User: The target is a response regulator receiver domain-containing protein from Dinghuibacter, with this sequence: MSSKCAVVLIDDNEVDLFLHEQLLLRAGSFGPVWSFTNPRRALDHLASLPYIDPTERYPIVLLLDIKMPDMDGFSFLDRLDALPASLRRRCHVVLLSATLQIGDTIRAEAHPSVEAFVTKPLTITKLAEIATLVA

The starting design is a 72-residue minibinder: SAPPSPEELEYAEAQFAGNLDDLTDEELEDLIDIFQEVIDKLRRSPNPDVPLLDFFRRMKQKLEDVYRRNNQ

A model of the two together, with the target as the first chain:
Amino acid sequence: MSSKCAVVLIDDNEVDLFLHEQLLLRAGSFGPVWSFTNPRRALDHLASLPYIDPTERYPIVLLLDIKMPDMDGFSFLDRLDALPASLRRRCHVVLLSATLQIGDTIRAEAHPSVEAFVTKPLTITKLAEIATLVA
Amino acid sequence: SAPPSPEELEYAEAQFAGNLDDLTDEELEDLIDIFQEVIDKLRRSPNPDVPLLDFFRRMKQKLEDVYRRNNQ
């Protein structure tokens, strides 16, 4: 069965978003890519999907930066977990960090909603590994 | 889209450069190719974003330096 997988990029740094978009384009393994510097707009987009594409059930990979002002990646997860269960089950969270801070690593590994913790920079190899999460 | 600020570029550079030693040769080769492609696209733009272009040139050089060191 062929499957479609969307990607949502959430990162307040536009240079990182631009780079990640170029990597995703080069990898070619994913369907639509939506990019947000504002995590609240990302939540609004996700919440809208049942009304825009009511019959679609494709998985959604979230590439979520931990360090963001106002709403960091862990706070975003609390809001994500409050979405309707049918939508939430489609979401596969990958946390991104530029640093290997032990506190963030421990917290990410203990968090039931996080499927992977990946260090920046993203690479084609890392994206291929992420794609296996939804295969 | 709006060009990134000098502060955004500096932050991205520091974050990017800090983790390059953990990349494999394949990962480095891929990033070098992608960065060259981005450089070429930005150069051909009618209104090139020179600070962004310079950012990608500097990061490509850092990738090449790591690659060269690994293959001594």

Where do they meet?

Reply: The binder's three helices cover a target helix bearing Val15, Phe18, Leu19 and Arg26, along with loops around Asn13, Ala98 and Lys120 to Ile124. All structures and outcomes here are computed, and none rests on a binding measurement. Each step is compared with the reference, the best design so far.

User: The binder's Ala12, in helix 1, rests against target Val15. If the reference acquires A12G, which way would binding move?

Reply: Sharply downward, most likely. No reliable bound arrangement emerges. Glycine removes the methyl group that meets Val15 and favors helices less, and either could explain the loss.

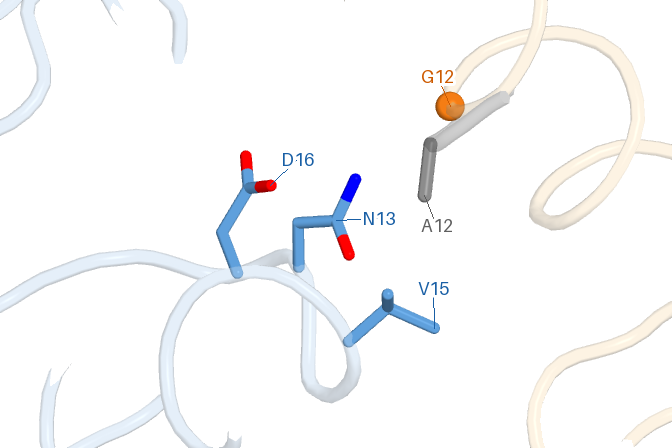
A12G is shown near target Asn13, Val15 and Asp16, with the old side chain gray, the new one orange and target residues blue. The close-ups each come from a single predicted structure, whose polar contacts are dashed; the description keeps to bonds found in a majority of the models.

User: Binder Leu31, in helix 2, lies against target Thr123. Would L31V be worth keeping?

Reply: No, predicted binding declines greatly, and the binder's placement becomes uncertain. Valine is shorter and branches next to the backbone, so it may both fall short of the target and strain the helix.

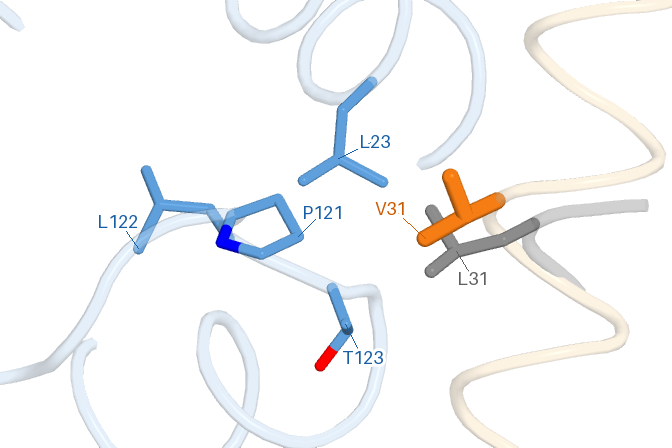
L31V is shown with target Leu23, Pro121, Leu122 and Thr123.

User: Back at binder Ala12, against target Val15, does A12E help or hurt?

Reply: It is predicted to hurt badly, leaving no dependable model of the complex. Glutamate would bring bulk and negative charge beside nonpolar Val15 and acidic Asp16 on the target, probably a poor match for both.

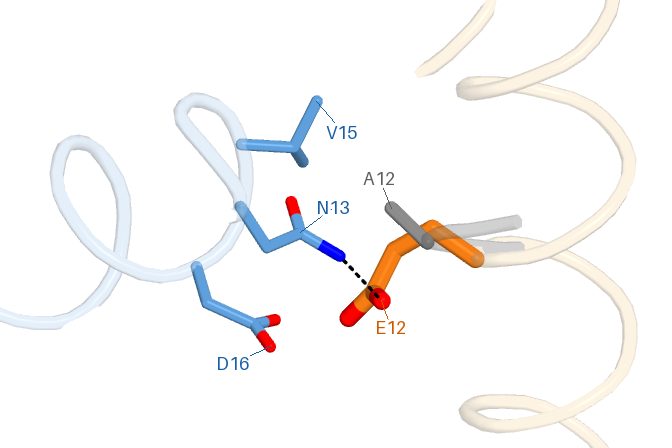
A12E is shown with target Asn13, Val15 and Asp16.

User: Binder Glu8, in helix 1, hydrogen-bonds through its backbone to target Asn13 and sits near target Glu14. What is the expected outcome of E8Q?

Reply: Probably improved binding. Gln8 keeps the Asn13 bond, adds one to the backbone of target Asp12 and leans on Glu14. The neutral amide likely helps by removing repulsion and supplying a hydrogen-bond donor. Elsewhere, binder Leu52 gains contact with target Phe18, while binder Asn19 stops packing against target Lys120 and binder Asp33 loses its salt bridge to target Arg26. E8Q joins the reference.

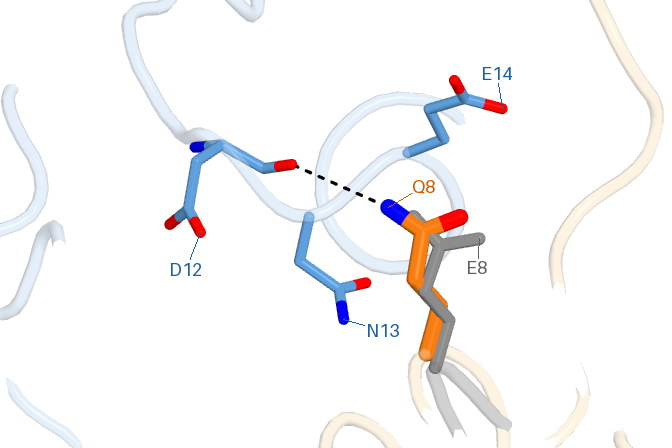
E8Q is shown with target Asp12, Asn13 and Glu14.

User: Binder Lys41, in helix 2, only grazes target Gln22 and Leu25. Is K41E expected to increase affinity?

Reply: Yes, an increase is expected. Glu41 forms a salt bridge with target Arg26. Replacing a positive charge near that arginine plausibly makes the local electrostatics more favorable. The reference now carries E8Q/K41E.

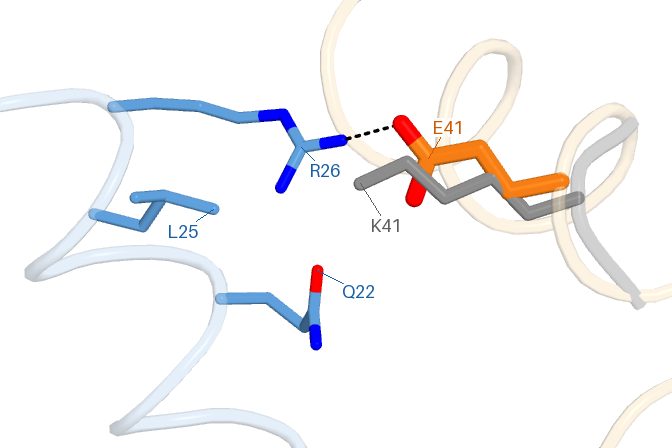
K41E is shown with target Gln22, Leu25 and Arg26.

User: Binder Glu37, a helical turn away, also pairs with target Arg26. If we introduced E37D, should we expect improvement?

Reply: No, expect no meaningful change. Asp37 keeps the salt bridge, presumably because the flexible arginine can accommodate a shorter partner. The reference retains Glu37.

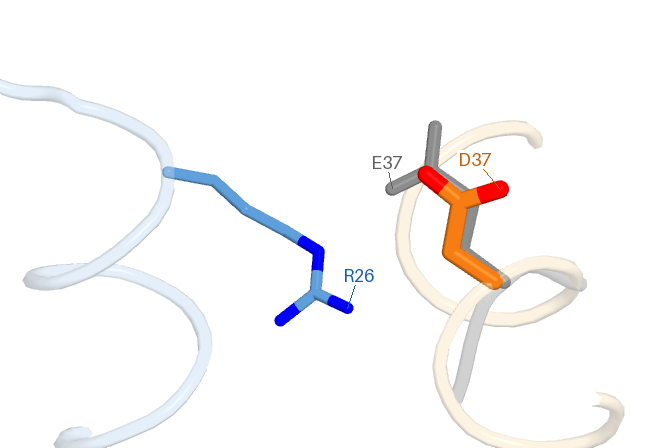
E37D is shown with target Arg26.

User: Binder Phe56, in helix 3, nestles against target Phe18 and Leu19. Where would F56Y take binding?

Reply: Far downward, most likely. Tyr56 still meets Phe18 but loses Leu19, and binder Leu52 comes off Phe18. New packing of binder Asn19 on target Lys120 and binder Glu37 on target Arg26 does not compensate. The added hydroxyl may be hard to fit or hydrogen-bond in these nonpolar surroundings.

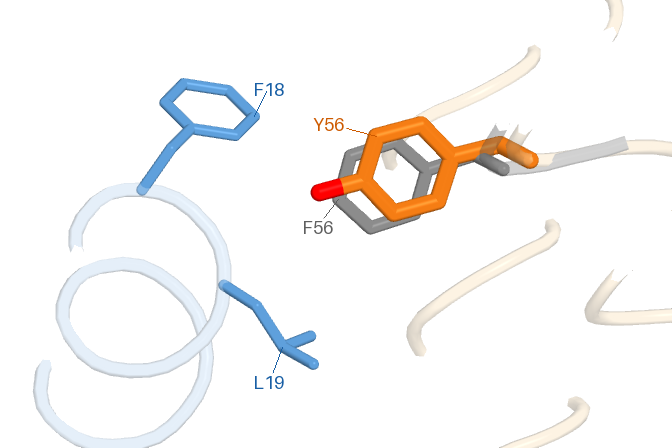
F56Y is shown with target Phe18 and Leu19.

User: Binder Leu9, in helix 1, touches target Val15. Would adopting L9I be worthwhile?

Reply: Not especially; predicted binding barely changes. Ile9 only brushes Val15, which suggests that a close fit here is dispensable when other binder residues surround that valine. Leu9 stays.

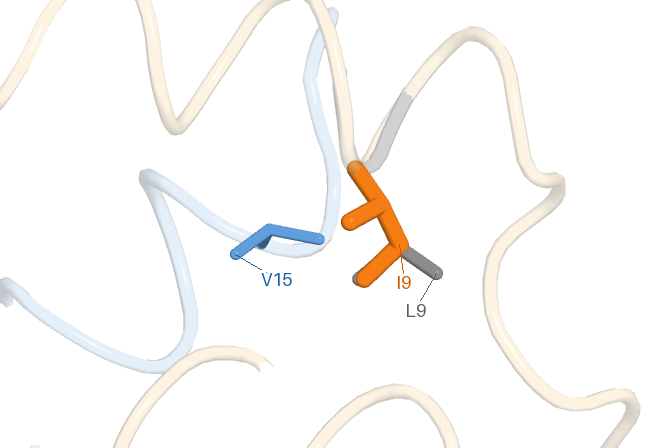
L9I is shown with target Val15.

User: Does A12F help or hurt, given binder Ala12's contact with target Val15?

Reply: It hurts greatly in the predictions. Phe12 reaches target Val15, Asp16 and Leu19, and binder Asn19 regains packing with target Lys120. However, binder Leu9, Phe16 and Ile34 lose their respective contacts with target Val15, Leu19 and Ile124. The ring probably wedges the surfaces apart. Taken with glycine and glutamate, this suggests a space suited to alanine's small methyl group.

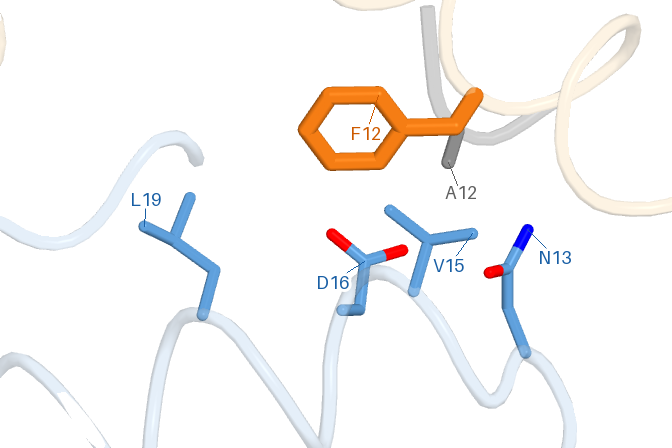
A12F is shown with target Asn13, Val15, Asp16 and Leu19.

User: Binder Pro3, in the N-terminal loop, has no lasting contact with the target. What should we expect from P3H?

Reply: Probably unchanged binding. His3 makes no consistent contact either, so the position seems to lie outside the interface. The mutation is not carried forward.

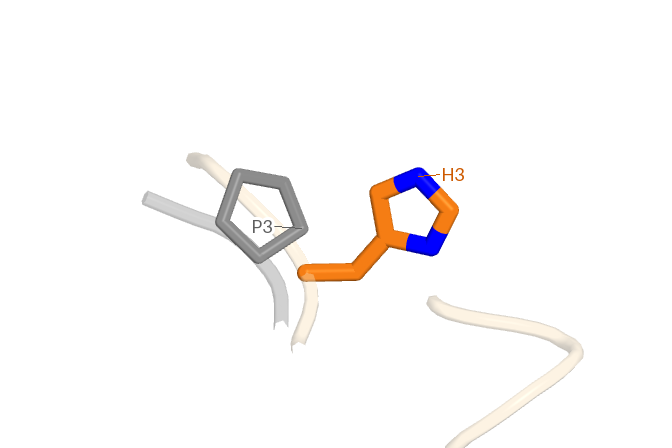
P3H is shown with no target residue close enough to draw.

User: Binder Glu27, in helix 2, hydrogen-bonds to target Thr123 and lies against it and Thr125. Is E27F expected to raise affinity?

Reply: No, a large decrease is expected, and the binder finds no convincing position on the target. Phenylalanine cannot accept a hydrogen bond from a threonine as glutamate does, and its ring may crowd this polar patch.

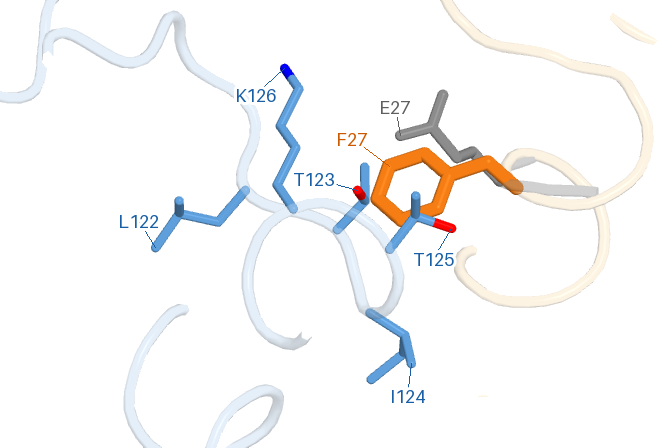
E27F, laid onto the earlier design's pose, is shown with target Leu122, Thr123, Ile124, Thr125 and Lys126.

User: If we instead introduced E27D at that contact with target Thr123 and Thr125, should the binder improve?

Reply: No, expect much the same binding. Asp27 still rests on Thr123 and now hydrogen-bonds to Thr125. Either acid can apparently find a threonine partner, so hydrogen bonding may matter more than length. Glu27 remains.

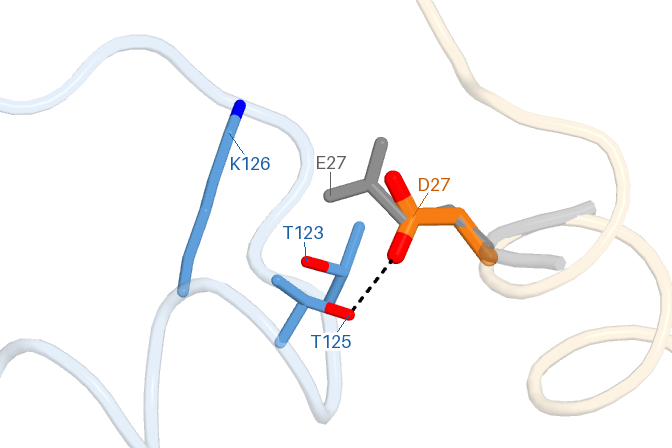
E27D is shown with target Thr123, Thr125 and Lys126.

User: Binder Glu41 has its salt bridge to target Arg26. If the reference acquires E41Q, which way does binding go?

Reply: Probably nowhere. Gln41 loses the bridge and only skims target Gln22 and Arg26. Since a neutral residue does about as well, the predicted gain from K41E may owe more to removing lysine than to forming the bridge. The reference keeps Glu41.

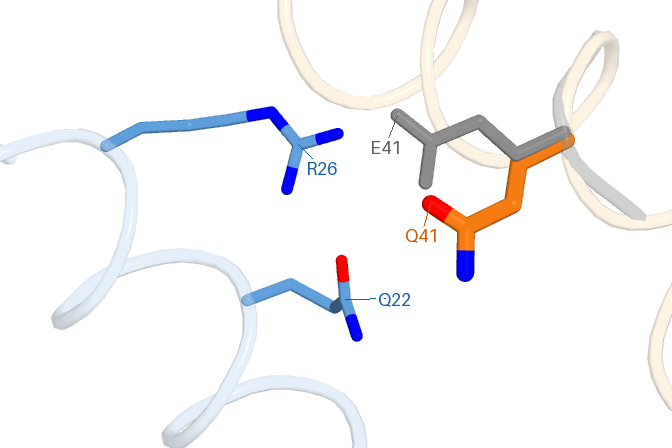
E41Q is shown with target Gln22 and Arg26.

User: In the reference, binder Leu20 in helix 1 sits against target Pro121. Would L20I be worth keeping?

Reply: No, predicted binding declines. Ile20 still touches Pro121, but binder Leu23 no longer does. Moving the branch closer to the backbone may disturb how these neighbors fit around the proline.

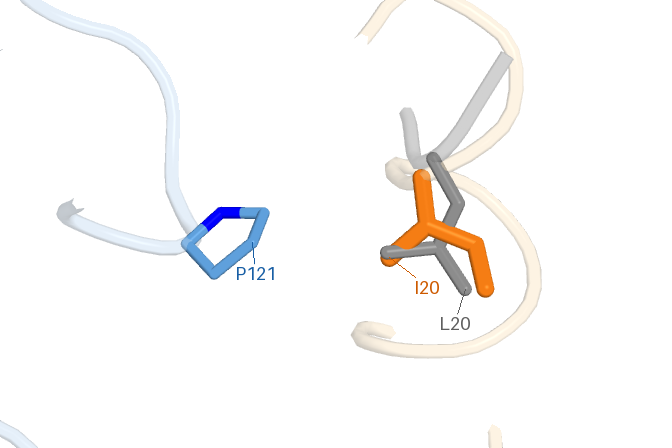
L20I is shown with target Pro121.

User: Returning to binder Phe56, against target Phe18 and Leu19, does F56L help or hurt?

Reply: Neither, according to the predictions. Leu56 makes only slight contact with Leu19, and binder Phe16 loses that residue. Meanwhile, binder Phe55 picks up Leu19 and binder Leu31 meets target Leu23, which may compensate. An aromatic ring thus seems optional, pointing to the hydroxyl as tyrosine's problem. Phe56 stays.

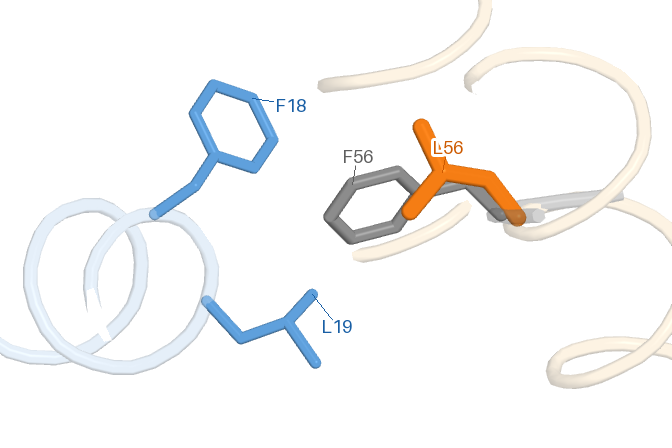
F56L is shown with target Phe18 and Leu19.

User: Binder Gln15, in helix 1, leans on target Ala98. What is the expected outcome of Q15E?

Reply: Probably unchanged binding. Glu15 keeps the Ala98 contact and forms a salt bridge with target Lys120, but it also sits near target Asp16 and Asp65. Attraction and repulsion may cancel, and the reference retains Gln15.

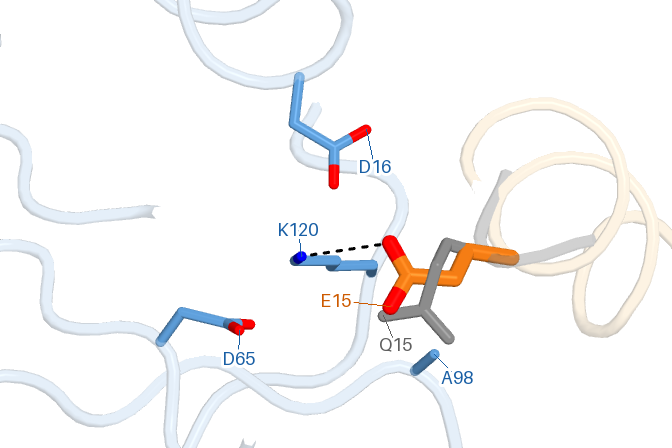
Q15E is shown with target Asp16, Asp65, Ala98 and Lys120.

User: Binder Glu26, in helix 2, makes no regular contact with the target. Is E26R expected to increase affinity?

Reply: No, no change is expected. Arg26 of the binder also stays clear of the target, which probably explains why reversing the charge matters so little. It is not adopted.

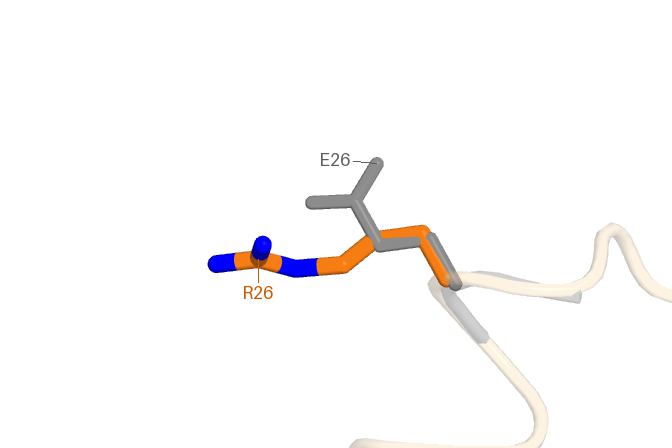
E26R is shown with no target residue near enough to draw.

User: Which design comes out best overall?

Reply: The one carrying E8Q/K41E. It is predicted to bind far better than the starting design, with a confidently modelled interface.

Its sequence is: SAPPSPEQLEYAEAQFAGNLDDLTDEELEDLIDIFQEVIDELRRSPNPDVPLLDFFRRMKQKLEDVYRRNNQ

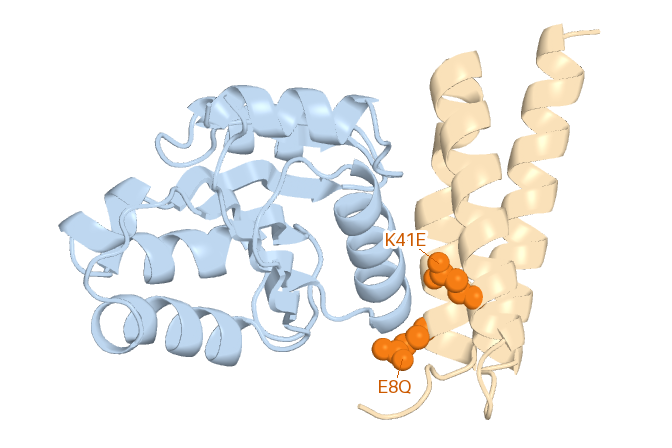
The final complex is shown with the target pale blue, the binder pale orange and the side chains changed by E8Q/K41E as orange spheres.

User: What does this target want from a binder?

Reply: The predictions favor a closely fitted nonpolar center. That means alanine at binder position 12 against target Val15, leucine at 20 against target Pro121, and leucine at 31 against target Thr123. Position 56, near target Phe18 and Leu19, takes phenylalanine or leucine. Binder Phe16, Ile34, Phe35, Val38, Leu52 and Phe55 complete the modelled packing, though no step tests them directly.

Around that center, the predictions favor neutral glutamine at binder position 8 beside target Glu14, and either acid at 27 for the target's threonines. Near target Arg26, either acid serves at 37, and glutamate or glutamine at 41. Binder positions 3, 9, 15 and 26 tolerate the mutations tried, without predicted gain.

The things to avoid are glycine or larger residues at 12, backbone-adjacent branching at 20 and 31, phenylalanine at 27, tyrosine at 56, and charges that match those of the target's Glu14 and Arg26 at binder positions 8 and 41, respectively.